# Working through a nanobody interface with a Spo0A domain protein

The target is a sporulation initiation factor Spo0A C-terminal domain-containing protein from Desulfosporosinus, and the sequence shown may be just one domain of it.

Target sequence: MEKLDQFDLEVINALRELEIPVHLRGYEYIKTTMKVIKSNPKAIQRVIKLYETIAEMEDTTPSRVERGIRHALESAESDFLTQKKVLGTDRKLTNSEFLATLAEVVRVKLAGVA

Starting nanobody (VHH): QVQLVESGGGLVRTGGSLRLSCAASGSTSSILSRKWYRQAPGLQREWIATIYHWGVTKYASSVEGRFTGSRENEETVYLYLNNLEPEDTAVYYCEVRTSTRPGGYWGQGTQVTVSS

A model of the two together, with the target as the first chain:
């Protein structure tokens, strides 16, 4: 198992607050995707290649990665007020918008800007 | 099509270091990852590291902490071998995985020999 840094822990905290079910494959896909975005923030600009890479890392297909993430987000049990608190928006987000927004929120928290 | 050349092998003393290179040419924009393997005489080929396109790396437990993979650019990745022991003696191979082919592309290998 890889060590978790502060970025990884803040991602996990956000997913917990959003009540994304931990047993879903999409929960794991989100965590893996955030590790890639942590390492290379520009990865979110090439979503097709990003999903291809996550699919290789998780031994699955890009379409299953996309669908898994979407299902996990749709299965979140938190309300829109919680989403606004955690993500800064109550607008329904696509997968890529969610991933980009979460990365921004975590980076701002770690930079100490509140 | 992707062509690969591994290089950087050689003879080093125990405790020494080497930098292996995996240089790709051809249709390199389709590359998803590079995997390093090694094979000592009489043993099965062993996966040792994966370097994904975006720079994320994974290592086998046998080399973690001693070997470091890095992506230099779209064409070239390195594997840094530190604190080498005689048991690290093997031919080291790079496999390229692409989005356009279910199988991988392999290089010819580069020999690493660690003397006591």

The site is mostly helical. On the target, V36, A43, L50, T53 and M57 offer a largely nonpolar surface, accompanied by basic K49, acidic E52 and E56, and the loop residues N40 and R46. The starting nanobody meets it through CDR1 and CDR2. Residues are numbered sequentially along each chain, without an antibody numbering scheme.

Every structure and outcome here comes from computation, and none reflects a measured affinity. Each variant is built from and compared with the template, meaning the best design so far.

## CDR2 and the nonpolar surface

The first replacement is W54F. The binder's W54 lies against target V36, N40, A43, R46, K49 and T53, and forms a hydrogen bond with T53. Predicted affinity rises sharply, and this variant becomes the template.

F54 gives up the hydrogen bond and the R46 contact but reaches target L50, while the binder's H53 gains a hydrogen bond to R46. The smaller, wholly nonpolar ring probably fits this surface well enough to outweigh the lost bond.

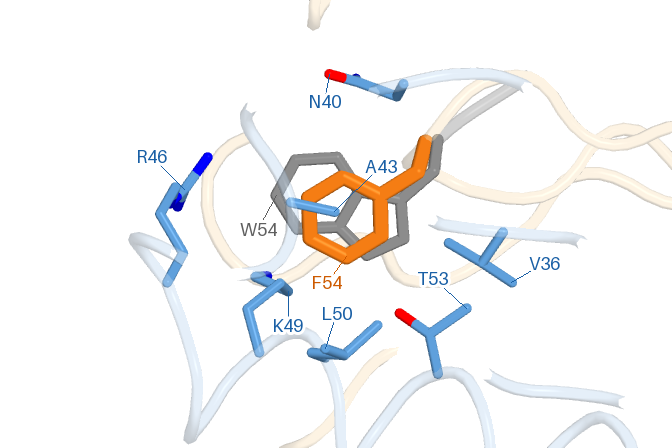
W54F, with the old side chain in gray, the new one in orange, and target V36, N40, A43, R46, K49, L50 and T53 in blue. Dashes in these pictures mark polar contacts in a single prediction; the text follows the consensus of the predictions, so the two can differ.

## Around target E56

In CDR3, R97I replaces an arginine that only grazes target E56. The modelled interaction is about as strong as before, so the template keeps R97. Isoleucine does rest against E56, but a nonpolar contact with an acidic residue may be worth little.

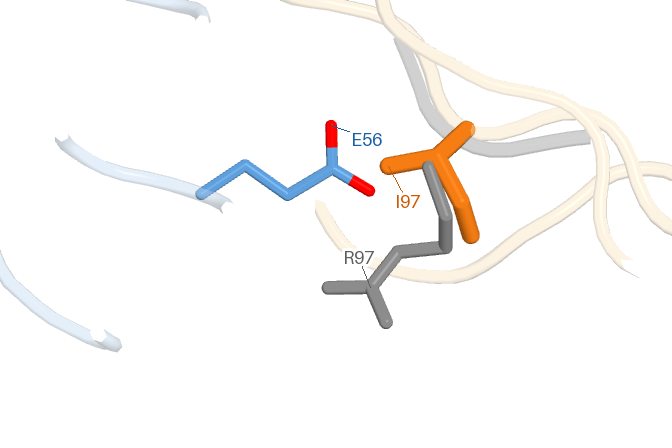
R97I beside target E56.

Y52E puts a glutamate in place of a CDR2 tyrosine that contacts target T53, E56 and M57. The variant ranks lower and is set aside. Of those contacts only M57 remains, and the new carboxylate sits near that of E56. Charge repulsion and the loss of the ring's packing probably both contribute.

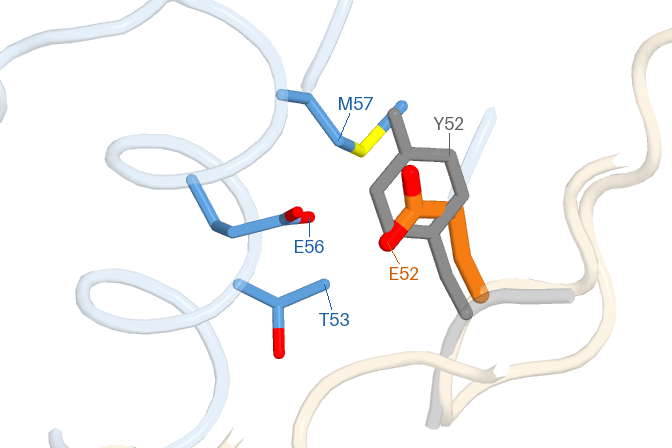
Y52E with target T53, E56 and M57.

## CDR1 and target K49

The binder's S30 makes only glancing contact with target K49, and S30T adds a methyl group to it. Predicted affinity holds steady, and S30 stays. Threonine engages K49 no more than serine does.

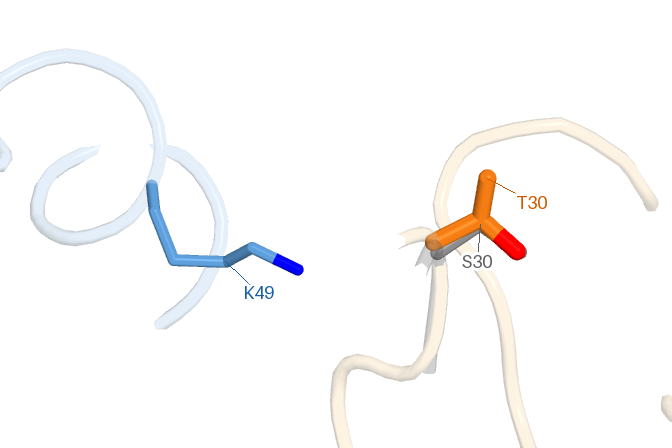
S30T near target K49.

S30D places a negative charge at the same position on the fringe of target K49. There is no clear predicted gain or loss, and the template is unchanged. Aspartate still only brushes the lysine. Opposite charges need suitable distance and geometry to form a salt bridge, and this position seems not to supply them.

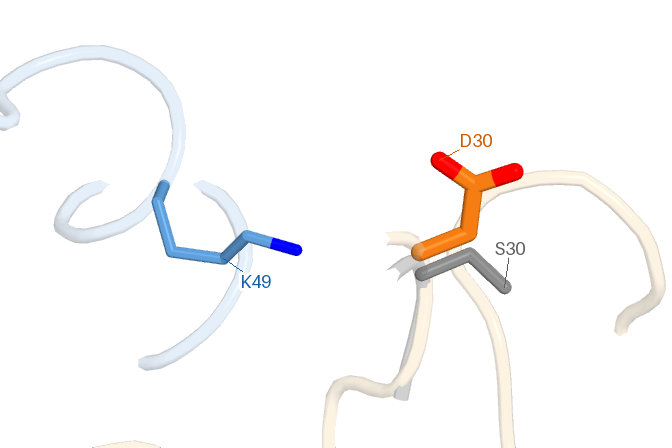
S30D near target K49.

Next door, S29W greatly enlarges a binder residue that has a backbone hydrogen bond to target K49. The variant ranks about level with the template and is not kept. The bond survives, which makes sense for an interaction that does not use the side chain at position 29.

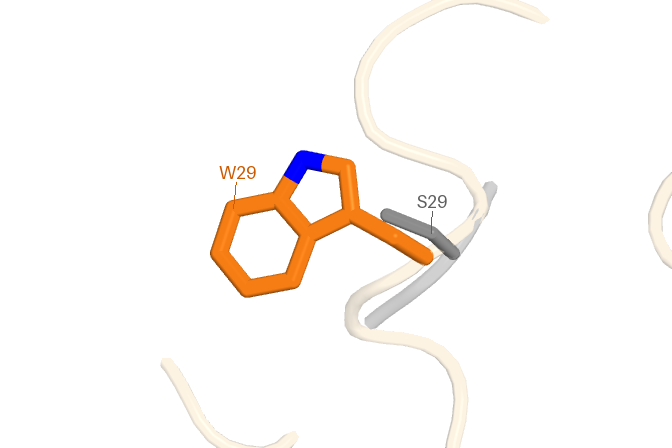
S29W, with no target residue close enough to be drawn.

## Along the target helix from E52 to M57

Y52F removes the hydroxyl from the binder ring that lies on target T53, E56 and M57. Predicted binding is essentially unchanged, so Y52 remains. Phenylalanine keeps the E56 and M57 contacts but loses T53, and the binder's R97 gains a salt bridge to E56. Set beside Y52E, this suggests that the ring matters more than its hydroxyl.

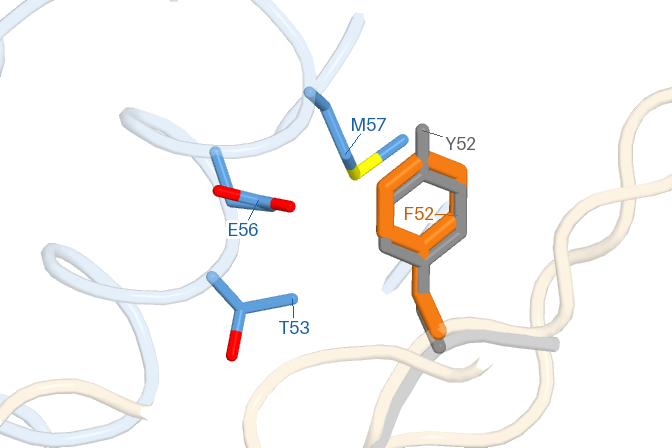
Y52F with target T53, E56 and M57.

In CDR1, S33Y replaces a serine that donates a hydrogen bond to target E56. Predicted affinity falls steeply, and the variant is discarded. The nanobody can no longer be placed reliably on the target, so there are no new contacts to interpret. One plausible explanation is that tyrosine is too bulky for this position.

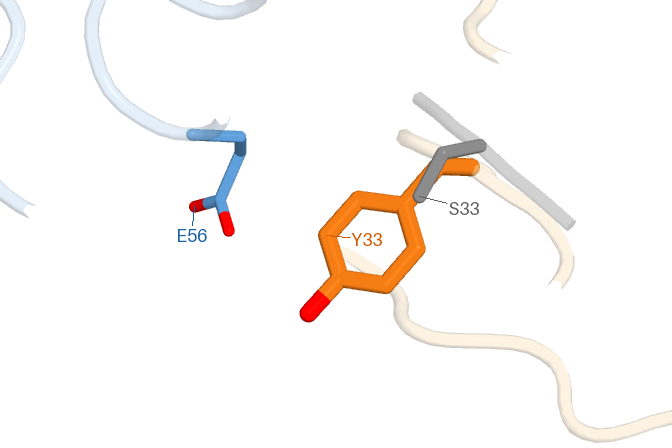
S33Y beside target E56.

## CDR contacts across the site

Y52R+F54L+S99T changes CDR2 and CDR3 together. In the template, Y52 contacts target T53, E56 and M57; F54 covers target V36, N40, A43, K49, L50 and T53; and S99 just reaches target E52. The result is a large predicted loss, and none of the replacements is kept.

The model gives no dependable arrangement for this complex. Removing both aromatic rings may strip away too much packing, but the damage cannot be assigned to any one replacement.

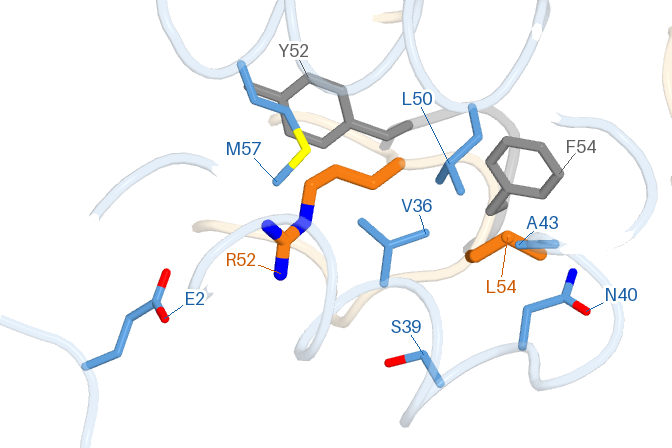
F54L and Y52R laid onto the earlier design's pose, with target E2, V36, S39, N40, A43, L50 and M57.

S99G alone removes the binder side chain that skims target E52. The ranking hardly moves, and the template retains S99. Glycine has no consistent contact with the target, so the serine's light touch probably contributes little.

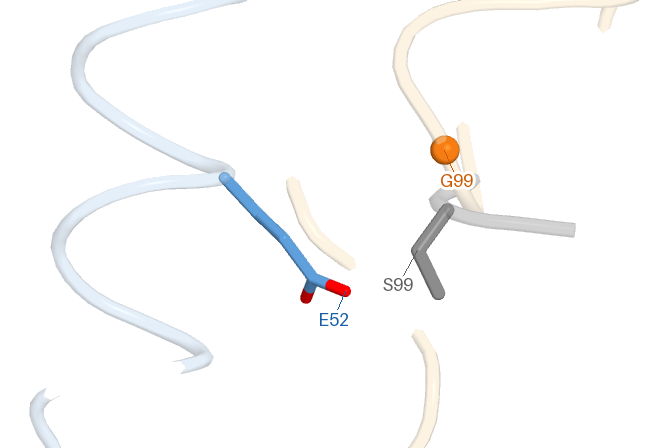
S99G near target E52.

F54Y adds a hydroxyl to the binder ring seated among target V36, N40, A43, K49, L50 and T53. The modelled interaction gets weaker, and F54 stays.

Tyrosine loses the K49 contact and gains a backbone hydrogen bond with N40. Elsewhere on the binder, V56 reaches target M57 and R97 forms a salt bridge with target E56, but H53 loses its hydrogen bond to target R46. Both tyrosine and tryptophan are larger than phenylalanine and carry a polar group, so this spot appears to prefer a compact, nonpolar ring.

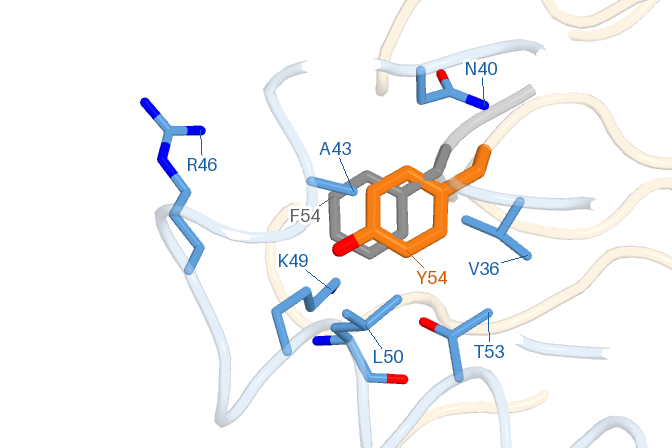
F54Y among target V36, N40, A43, R46, K49, L50 and T53.

S33Q+F54L+S99Y alters every CDR, replacing the serine bonded to target E56, the ring on the nonpolar surface and the serine at the edge of target E52. This variant is predicted to bind far more weakly and is dropped.

Its position on the target is too uncertain for contacts to be read. F54L occurs in both combinations so far, which casts suspicion on leucine, but crowding at position 33 would also fit, given S33Y. The effects cannot be separated.

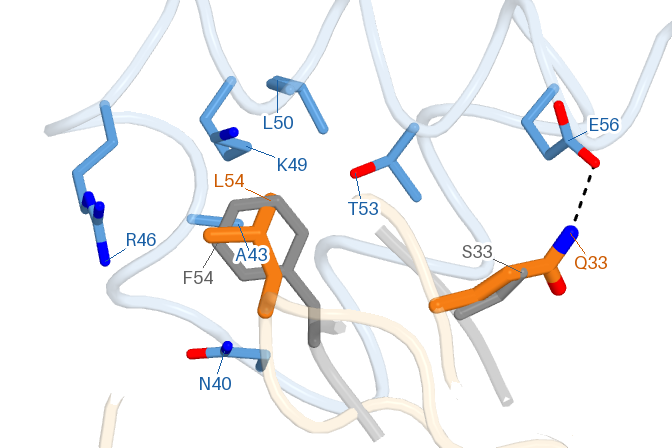
F54L and S33Q with target N40, A43, R46, K49, L50, T53 and E56.

## The margins of CDR1

R34Q neutralizes a binder residue that has no lasting contact with the target. Predicted affinity rises, and the template now carries R34Q along with W54F.

Glutamine does not engage the target either, but its neighbor, the binder's K35, gains a salt bridge to target E56. The benefit therefore seems indirect, perhaps arising from a change in local conformation or electrostatics.

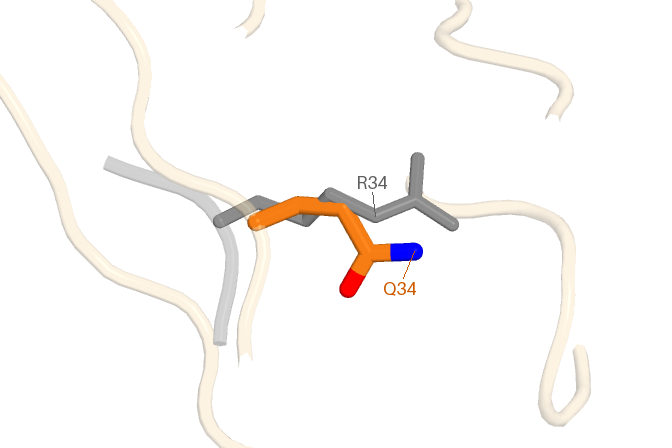
R34Q, with no target residue near enough to be shown.

S30D comes up again on this template, where S30 still only grazes target K49. Modelled binding stays much the same, and serine is retained. Aspartate remains on the periphery of K49, just as it does in the earlier background.

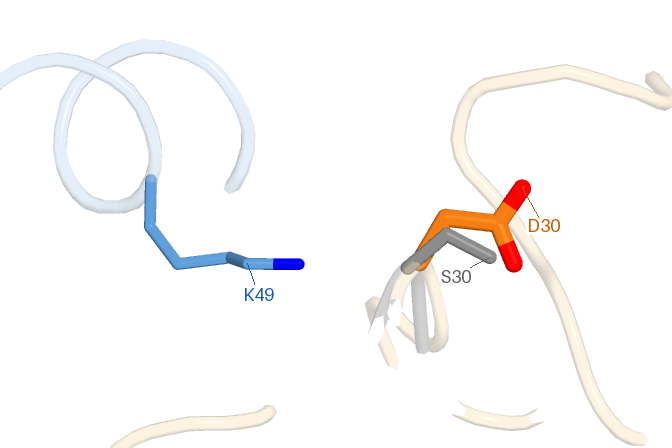
S30D alongside target K49.

## CDR2 beside target R46 and K49

H53I replaces a binder histidine that forms a hydrogen bond with target R46 and leans on target K49. The variant is predicted to bind more tightly and becomes the template.

Isoleucine keeps the K49 contact without the R46 bond, and the binder's I31 also loses its backbone hydrogen bond to K49. These contacts do not explain the gain. Possibly an aliphatic side chain suits the hydrocarbon stem of the lysine better than histidine does.

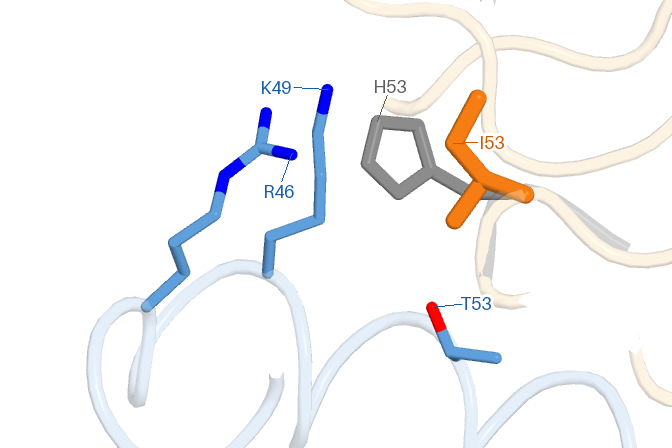
H53I with target R46, K49 and T53.

## The E56 and M57 side of the site

R97K exchanges one positive side chain for another where the binder lightly touches target E56. Predicted affinity is little changed, so R97 stays. Lysine settles against E56 without forming a salt bridge. As with isoleucine, closer packing alone appears to add little here.

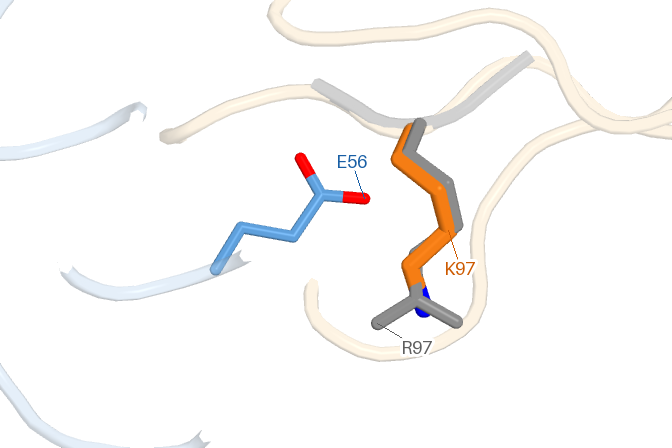
R97K beside target E56.

S33A+Q34H+P102G combines two CDR1 replacements with one in CDR3. S33 has its hydrogen bond to target E56, while Q34 and P102 have no regular partner on the target. The modelled interaction gets stronger, and all three replacements enter the template.

None of the new residues holds a contact with the target, yet E56 changes partners. It loses the hydrogen bond from binder position 33, the salt bridge from binder K35 and the contact with Y52, while R97 now lies against it and forms a salt bridge. Glycine may let CDR3 adjust, or the CDR1 changes may free E56, but no single replacement can take the credit.

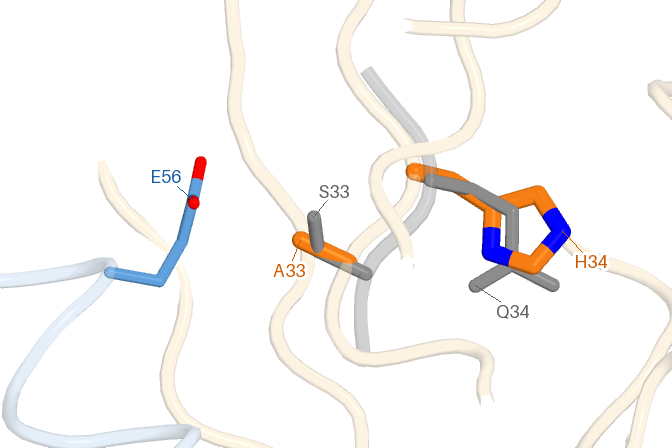
S33A and Q34H with target E56.

Y52I substitutes a branched aliphatic side chain for the binder ring that now rests on target T53 and M57. Predicted affinity falls, and the template keeps Y52.

Isoleucine touches the same residues, but other contacts shift. The binder's L32 and K35 now meet target E56, with K35 forming a hydrogen bond to its backbone. Meanwhile, binder I53 leaves target K49, S99 leaves target E52, and framework E74 loses a salt bridge to target R46. Since phenylalanine is tolerated here while glutamate and isoleucine rank lower, an aromatic ring may help set how the whole nanobody sits.

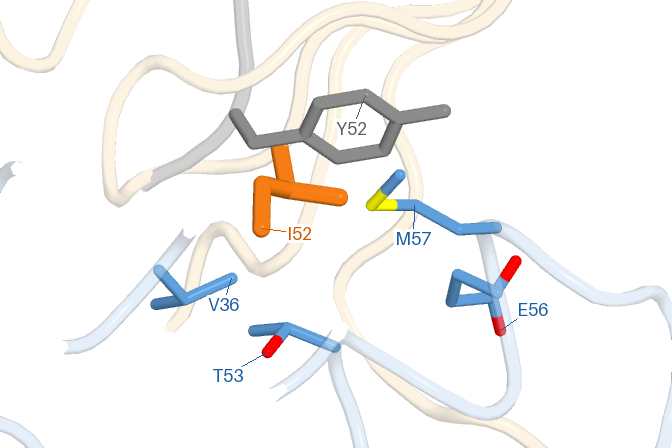
Y52I with target V36, T53, E56 and M57.

## The whole interface

The best design overall is S33A+R34H+H53I+W54F+P102G relative to the starting nanobody. It ranks far higher than the start, and its interface is predicted with confidence.

Final sequence: QVQLVESGGGLVRTGGSLRLSCAASGSTSSILAHKWYRQAPGLQREWIATIYIFGVTKYASSVEGRFTGSRENEETVYLYLNNLEPEDTAVYYCEVRTSTRGGGYWGQGTQVTVSS

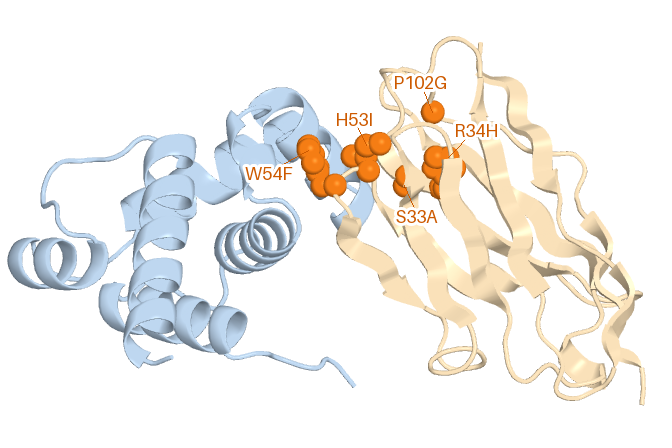
The final complex, with the target in pale blue, the binder in pale orange and the side chains that differ from the start as orange spheres.

The predictions favor an interface centered on CDR2. At binder position 54 they prefer phenylalanine, which in the final design contacts target V36, N40, A43, R46, K49, L50 and T53. Position 52 does best with an aromatic ring near target T53 and M57, and position 53 does better with isoleucine than histidine against target K49. The binder's V56 extends the nonpolar contact over target V36 and M57.

Around this center, binder S29 and L32 hold target K49, L32 and S99 meet target E52, and E74 and R97 form salt bridges with target R46 and E56, respectively. The single replacements tried at binder positions 29, 30, 97 and 99 make little predicted difference. Position 33 appears to need a small side chain such as serine or alanine, and the higher-ranking designs carry glutamine or histidine in place of arginine at 34.

On the binder, the predictions argue against bulk at 33, a larger or more polar ring at 54, an acidic or aliphatic residue at 52, and removing both of those CDR2 rings at once.